# Refining a minibinder against a DUF3276 family protein

Target, a DUF3276 family protein: MKKGGGYTVERQRLYSKTLRAGKRTYYFDVKKGRDGSTYLVITEQKDDKRNRLMIFEDRVEEFVSLLKEAVDKMKER

Starting minibinder: SSISDAELAKVLEALSIAIDKYQDYAKKTGGKKGAAIAAAIIDDDDDDNTIFIDAEIFPILSKLFEEALDEILS

Predicted starting complex, target first:
Amino acid sequence: MKKGGGYTVERQRLYSKTLRAGKRTYYFDVKKGRDGSTYLVITEQKDDKRNRLMIFEDRVEEFVSLLKEAVDKMKER
Amino acid sequence: SSISDAELAKVLEALSIAIDKYQDYAKKTGGKKGAAIAAAIIDDDDDDNTIFIDAEIFPILSKLFEEALDEILS
């Protein structure tokens, strides 16, 4: 009897990064969906709660630009 | 130039607030969180706290993020 588990799961995760921000932990994962598309997953872990945001590849650059604008505001040009 | 951890934490805090507000909005309006897309793509946790960003949701989340950021920086 084999418990192989069929491990294509790791092949669907192309990139993974963790970032701690105070009391919150963020996981950034790039995955391949069932339709073959690539998407970004941002998971926010706060003690008892987990929120997850999934961003399809056609939106990723817009999302990054939004974040870059926020960073620019904080640096006080 | 590089971003500090403290600056990044504020950006992520604004994002966290926007996500929470969008989830509350979606709950009140009948849960339009891309559920059909979620079923087609996710192998794993189909939990209530997942938002798929598409052309419909991105403008809404973007606005909530900008508003949260303005409050944090004010």

All structures and effects on binding described here are computed, and none has been tested experimentally.

## Trial 1

The binder variant with Phe52 to Leu and Phe65 to Ala shows a large predicted loss in affinity. Originally, Phe52 on the binder's strand rests on target Met54, and Phe65 in helix 3 covers target Leu66 and Ala70. The variant cannot be placed reliably, perhaps because too much hydrophobic packing is gone, but neither substitution can be blamed alone.

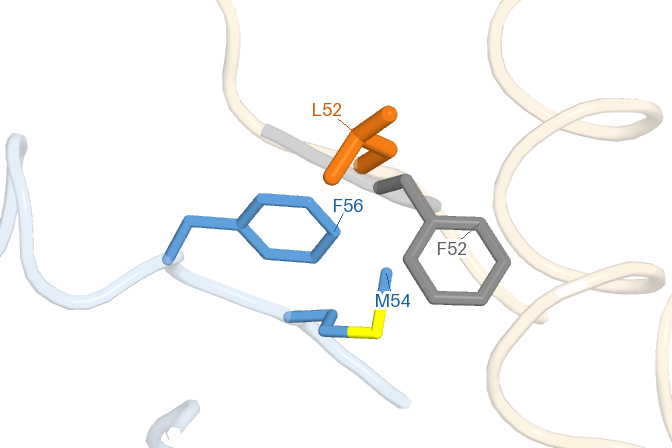
Phe52 to Leu near target Met54 and Phe56, with the old side chain gray, the new one orange and target residues blue. Only one of the repeated predictions is pictured each time, with dashes for its possible hydrogen bonds; only those that persist from model to model count as bonds in the text.

## Trial 2

With Ile37 to Thr and Phe58 to Tyr, the binder is expected to engage the target about as tightly as the current lead, which stays. Thr37 gives up packing against target Phe56. Tyr58 hydrogen-bonds to the backbone of target Glu62 but leaves Phe63, so gains and losses may cancel.

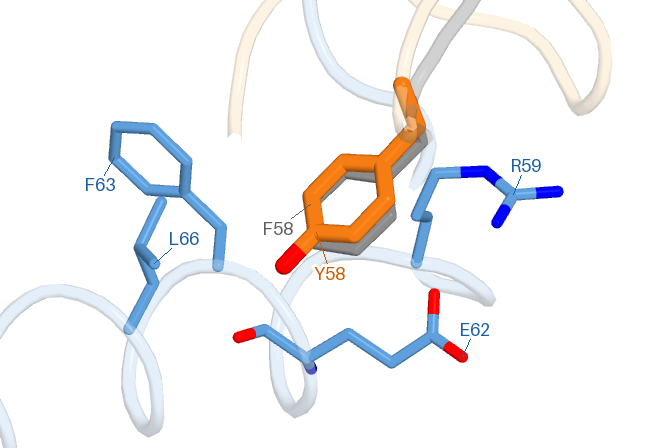
Phe58 to Tyr beside target Glu62 and Phe63.

## Trial 3

Glu13 to Gln with Ile42 to Tyr probably makes no difference to binding, and neither is kept. Gln13 leaves target Arg24, while the larger ring at binder position 42 reaches target Gly33 and Tyr39 as well as Met54. Lost polar bonds to target Arg34 may offset that packing.

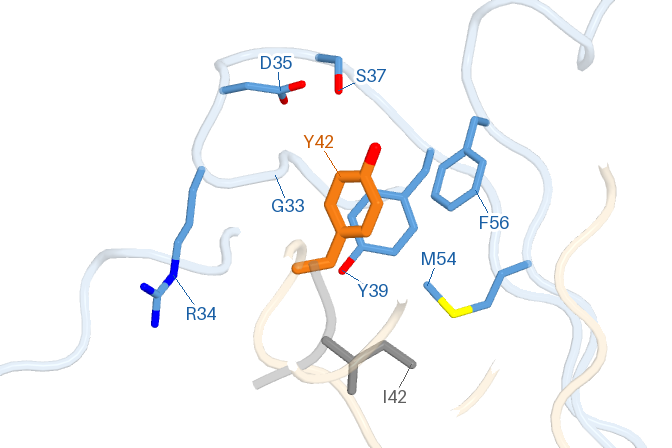
Ile42 to Tyr among target Gly33, Arg34, Tyr39 and Met54.

## Trial 4

With Ala9 to Met, Val11 to Ile, Ala39 to Trp and Asp43 to Gln, the complex is likely looser than with the current lead. Met9 and Ile11 find hydrophobic partners, but Trp39 finds no lasting contact. Neutral Gln43 cannot keep the salt bridge to target Arg34, and the binder's backbone hydrogen bonds to that arginine also disappear, plausibly outweighing the added packing.

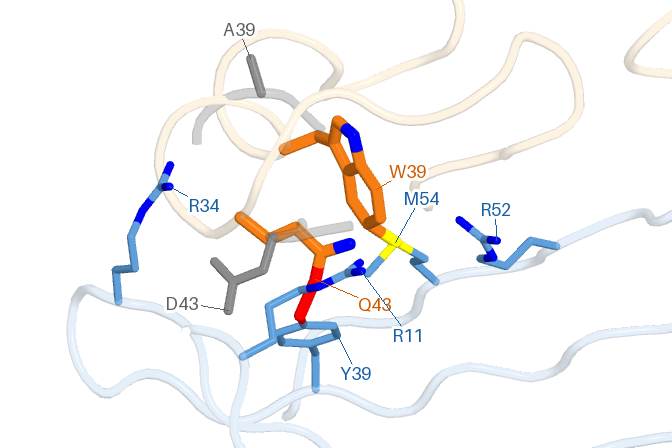
Asp43 to Gln and Ala39 to Trp near target Arg11 and Arg34, with the old binder overlaid on the new pose.

## Trial 5

Combining Asp20 to Thr, Gln23 to Pro, Asp43 to Gly and Ser62 to Ala gives a computed loss in affinity. Binder Asp20 pairs with target Lys46 and Lys49 and hydrogen-bonds to Asn51, whereas threonine only grazes Asn51. The salt bridge to target Arg34 goes too, and proline may strain the binder's helix 1.

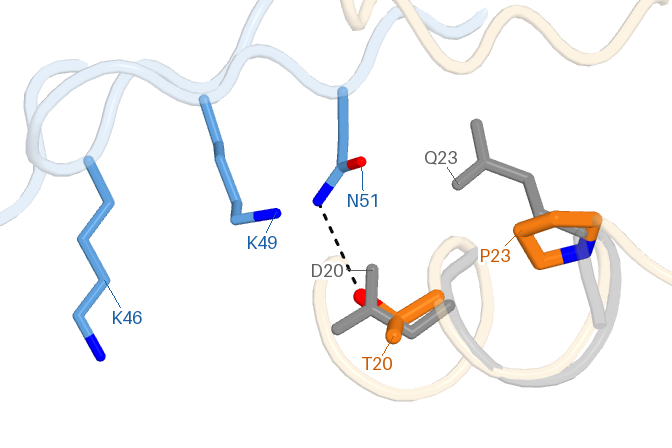
Asp20 to Thr and Gln23 to Pro facing target Lys46, Lys49 and Asn51.

## Trial 6

The binder bearing Leu12 to Val is predicted to hold the target far less tightly than the current lead does. Leu12 in helix 1 lies against target Tyr26 and hydrogen-bonds to it through the backbone. With valine, no dependable binding mode emerges, suggesting that this shorter, beta-branched residue suits the site or the helix poorly.

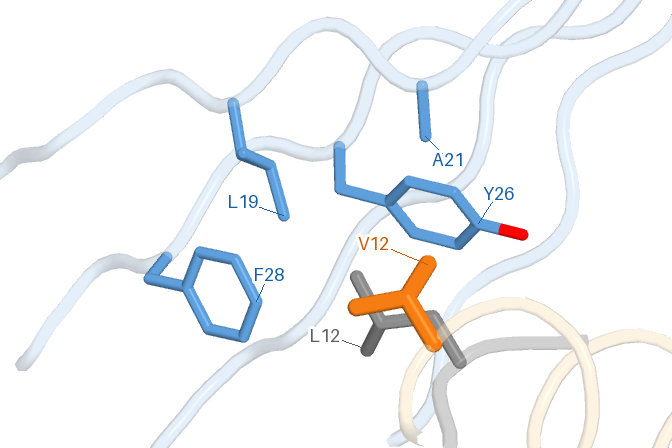
Leu12 to Val beside target Tyr26 and Phe28.

## Trial 7

Glu13 to Asn with Asn49 to Gln probably impairs binding. Asn13 gains a hydrogen bond to target Arg24, while Gln49 in the loop keeps its backbone pairing with target Arg52 but loses the bond to Arg50. Binder Asp20 also loses its salt bridges to target Lys46 and Lys49, which may be the greater cost.

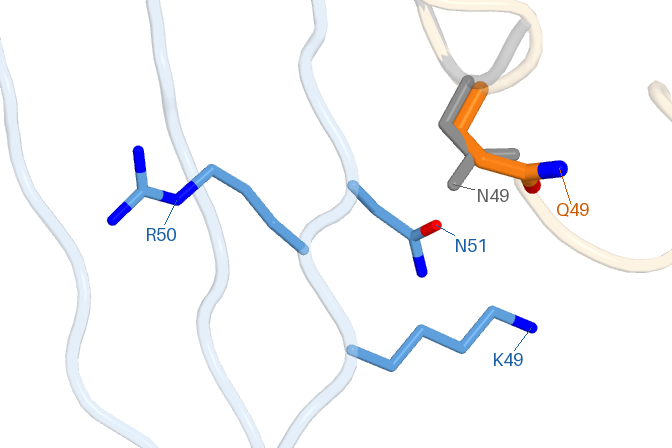
Asn49 to Gln near target Arg50 and Asn51.

## Trial 8

With Leu8 to Trp, the complex is likely no tighter or looser, and the current lead stays. Binder Leu8 contacts target Leu19, whereas the bulky indole finds no steady partner. Bonds from binder Ile42 and Asp43 to target Arg34 also lapse, hinting that these contacts are dispensable.

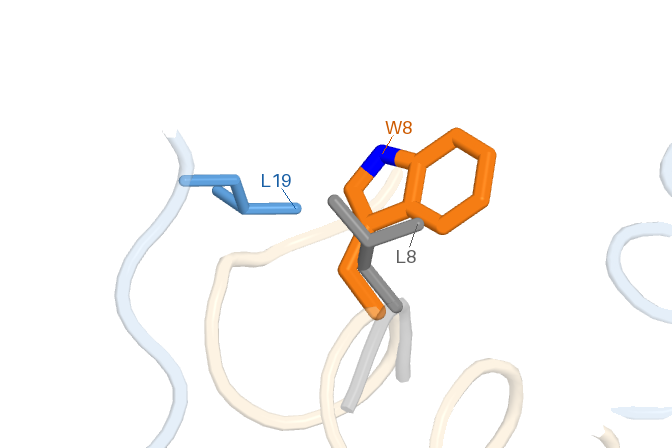
Leu8 to Trp beside target Leu19.

## Trial 9

Glu66 to Arg gives a predicted gain in affinity. In helix 3, the binder's glutamate sits close to another negative charge, target Glu69. Arginine turns that likely repulsion into a salt bridge and lays its long side chain against target Leu66. This variant becomes the current lead.

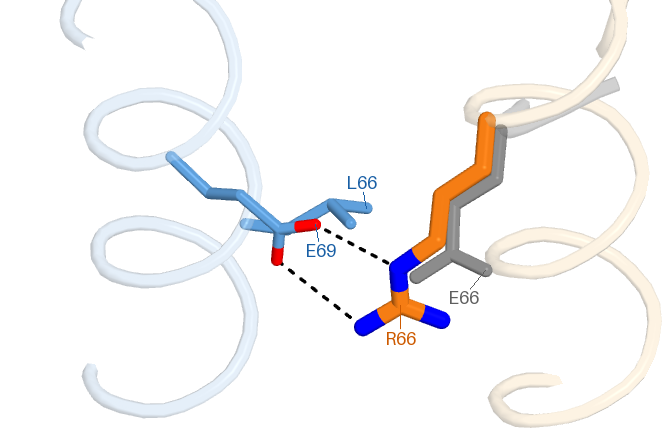
Glu66 to Arg facing target Leu66 and Glu69.

## Trial 10

The binder bearing Gln23 to Leu and Asp43 to Gly is expected to engage more tightly than the current lead, and both substitutions carry forward. Leu23 settles against target Asn51, which glutamine only brushes. Gly43 gives up the salt bridge to target Arg34, but its flexibility may help binder Asp46 and Asp48 make their new contacts with target Arg50. The credit cannot be divided.

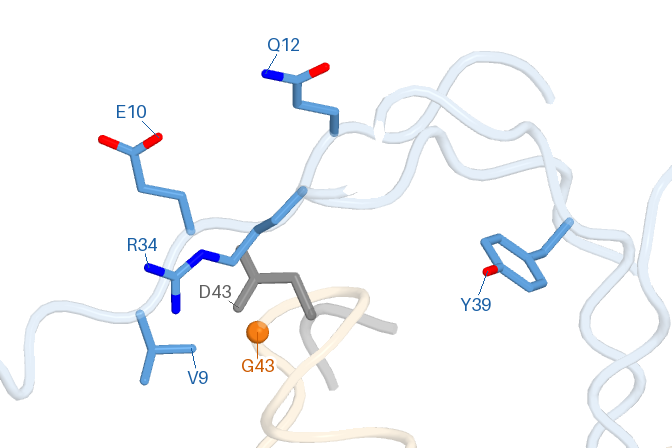
Asp43 to Gly near target Val9, Glu10 and Arg34.

## Trial 11

Ile53 to Val probably leaves binding unchanged and is not kept. Either side chain on the binder's strand meets target Leu53 and Ile55, so the extra carbon seems unnecessary. A new backbone hydrogen bond to target Phe56 brings no evident benefit.

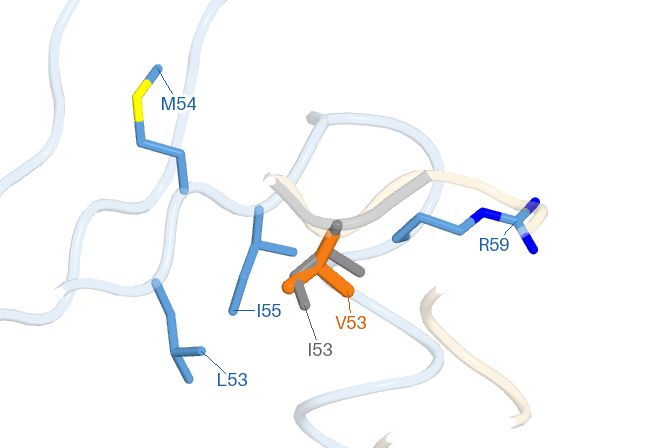
Ile53 to Val against target Leu53 and Ile55.

## Trial 12

With Ile37 to Arg and Phe58 to Leu, the complex is likely about as tight as with the current lead, which stays. Ile37 has no stable contact at this stage, while arginine reaches target Phe56 and Asp58. Leu58 retains target Glu62 and Phe63 and adds Arg59. The binder's acidic loop loses salt bridges to target Arg50 and Arg52, possibly cancelling these gains.

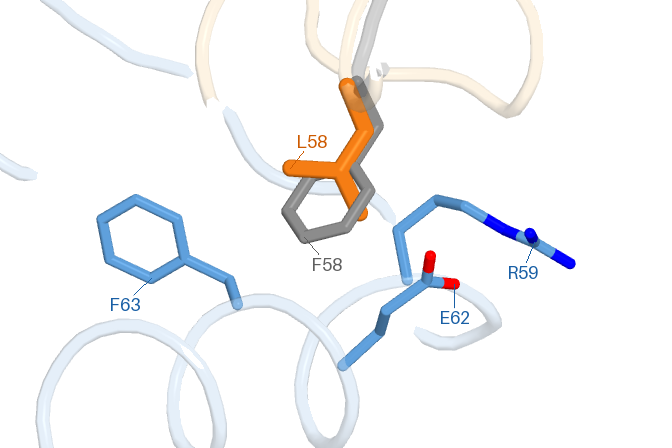
Phe58 to Leu among target Arg59, Glu62 and Phe63.

## Trial 13

The variant with Ile42 to Asn, Asp44 to Gln, Asp54 to His and Asp70 to Asn shows a modelled loss in affinity. Polar Asn42 abandons target Lys31 and Met54, and His54 remains marginal. Neutralizing binder Asp44 and Asp70 removes salt bridges to target Arg52 and Lys73, respectively, so both packing and charge pairing may matter.

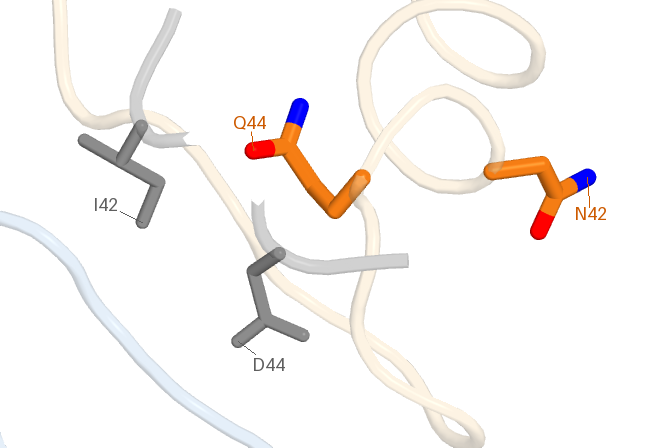
Ile42 to Asn and Asp44 to Gln, with the old binder overlaid on the new pose.

## Trial 14

The binder bearing Ile57 to Thr is predicted to bind about as tightly as the current lead and is not adopted. Neither residue at this helix 3 position touches the target consistently, which may explain the tolerance.

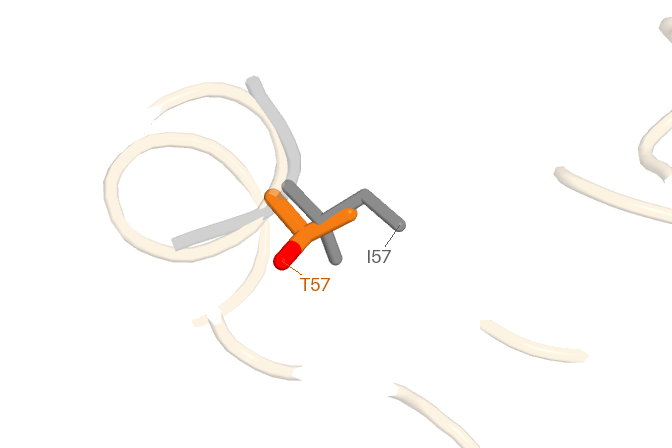
Ile57 to Thr on the binder.

## Trial 15

Together, Phe52 to Gly, Ile53 to Val, Phe58 to Leu and Leu69 to Val probably improve binding, and all carry forward. Gly52 surrenders packing against target Tyr39 and Met54, but removing the ring may make room for binder Ile41, which now reaches target Met54 and Phe56. Val53 adds a backbone bond to target Phe56, Leu58 trades target Phe63 for Arg59, and Val69 draws back from target Ala70. Val53 is neutral alone, so the gain seems to need at least one of its companions.

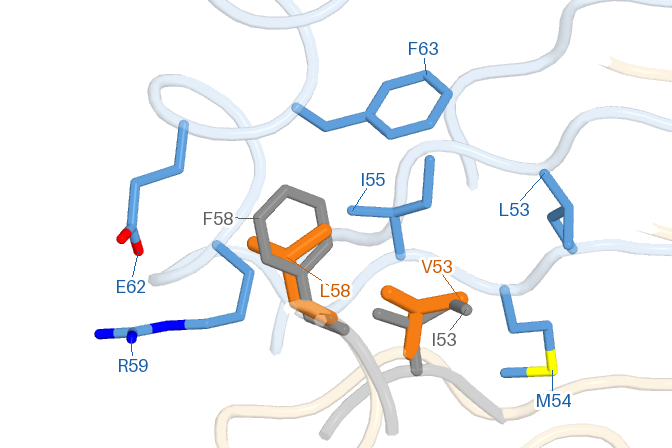
Ile53 to Val and Phe58 to Leu near target Leu53, Ile55, Arg59 and Glu62.

## Trial 16

With Ile19 to Val, Ile41 to Thr, Ser62 to Ile and Phe65 to Met, the complex is likely looser than with the current lead. Binder positions 19 and 62 keep their partners. Thr41, however, loses target Met54 and Phe56, and Met65 loses target Leu67 and Ala70, making reduced hydrophobic coverage a plausible cause.

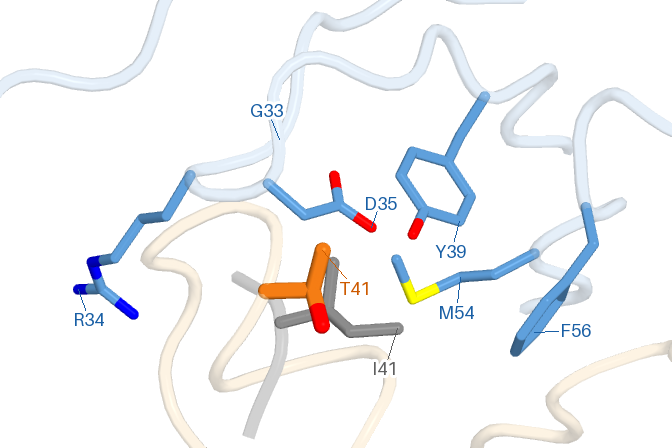
Ile41 to Thr among target Arg34, Tyr39, Met54 and Phe56.

## Trial 17

Combining Ser2 to Asn, Ile37 to Arg, Ile42 to Ser and Asp46 to Ile gives a computed gain in affinity, and all are kept. Arg37 in helix 2 preserves packing with target Phe56 and adds a salt bridge to Asp58, while binder Ala38 also reaches that phenylalanine. The other new residues make only glancing contact. Arg37 forms the same bridge in trial 12 without a net gain, so it cannot simply take the credit.

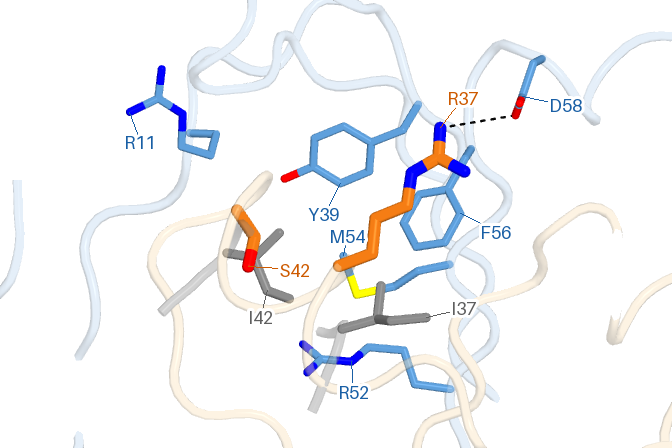
Ile42 to Ser and Ile37 to Arg near target Met54, Phe56 and Asp58.

## Trial 18

The binder bearing Leu12 to Ile, Ile19 to Val, Ser42 to Arg and Phe65 to Met is expected to engage far less tightly than the current lead. Arg42 brings positive charge next to target Arg52, and Met65 again misses target Leu67 and Ala70. Ile12 touches target Tyr26 and Phe28 but loses the backbone hydrogen bond. Val19 keeps its partners, yet helix 1 sheds contacts with target Met74 and Lys46, so several costs may add up.

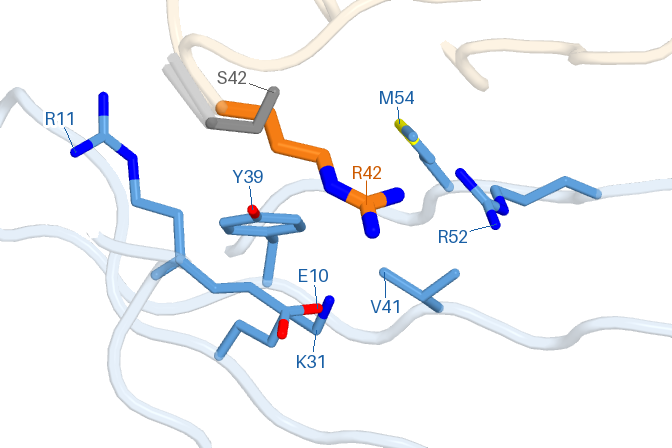
Ser42 to Arg near target Arg11, Arg52 and Met54.

## The resulting design

The best design comes from trial 17, includes the substitutions of trials 9, 10 and 15, and is predicted to bind far better than the start.

Its sequence: SNISDAELAKVLEALSIAIDKYLDYAKKTGGKKGAARAAAISGDDIDDNTIGVDAEILPILSKLFREAVDEILS

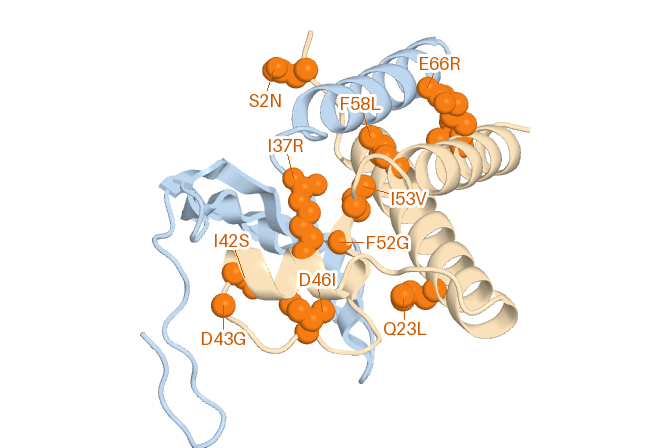
The final complex, with the target pale blue, the binder pale orange and side chains that differ from the start as orange spheres.

## What this target wants

The predictions favor a binder strand that pairs through Asn49, Ile51 and Val53 with the backbone of target Arg52 and Met54, supported by hydrophobic side chains from the helices. Leu12 against target Tyr26 has the clearest evidence. Phe65 over target Leu66, Leu67 and Ala70, and Ile41 against target Tyr39 and Phe56, also appear important, though they change only in combinations. Binder position 53 accepts isoleucine or valine, and positions 52 and 58 need not be aromatic.

Around this core, the models favor complementary charge, most clearly binder Arg66 opposite target Glu69. With less certainty, they favor Arg37 near target Asp58, Asp20 near target Lys46 and Asp70 near target Lys73.

They argue against beta-branched residues at binder position 12, replacing the ring at 65, an acid at 66 and positive charge at 42. An added contact is no guarantee of better predicted binding, since it often comes with losses elsewhere.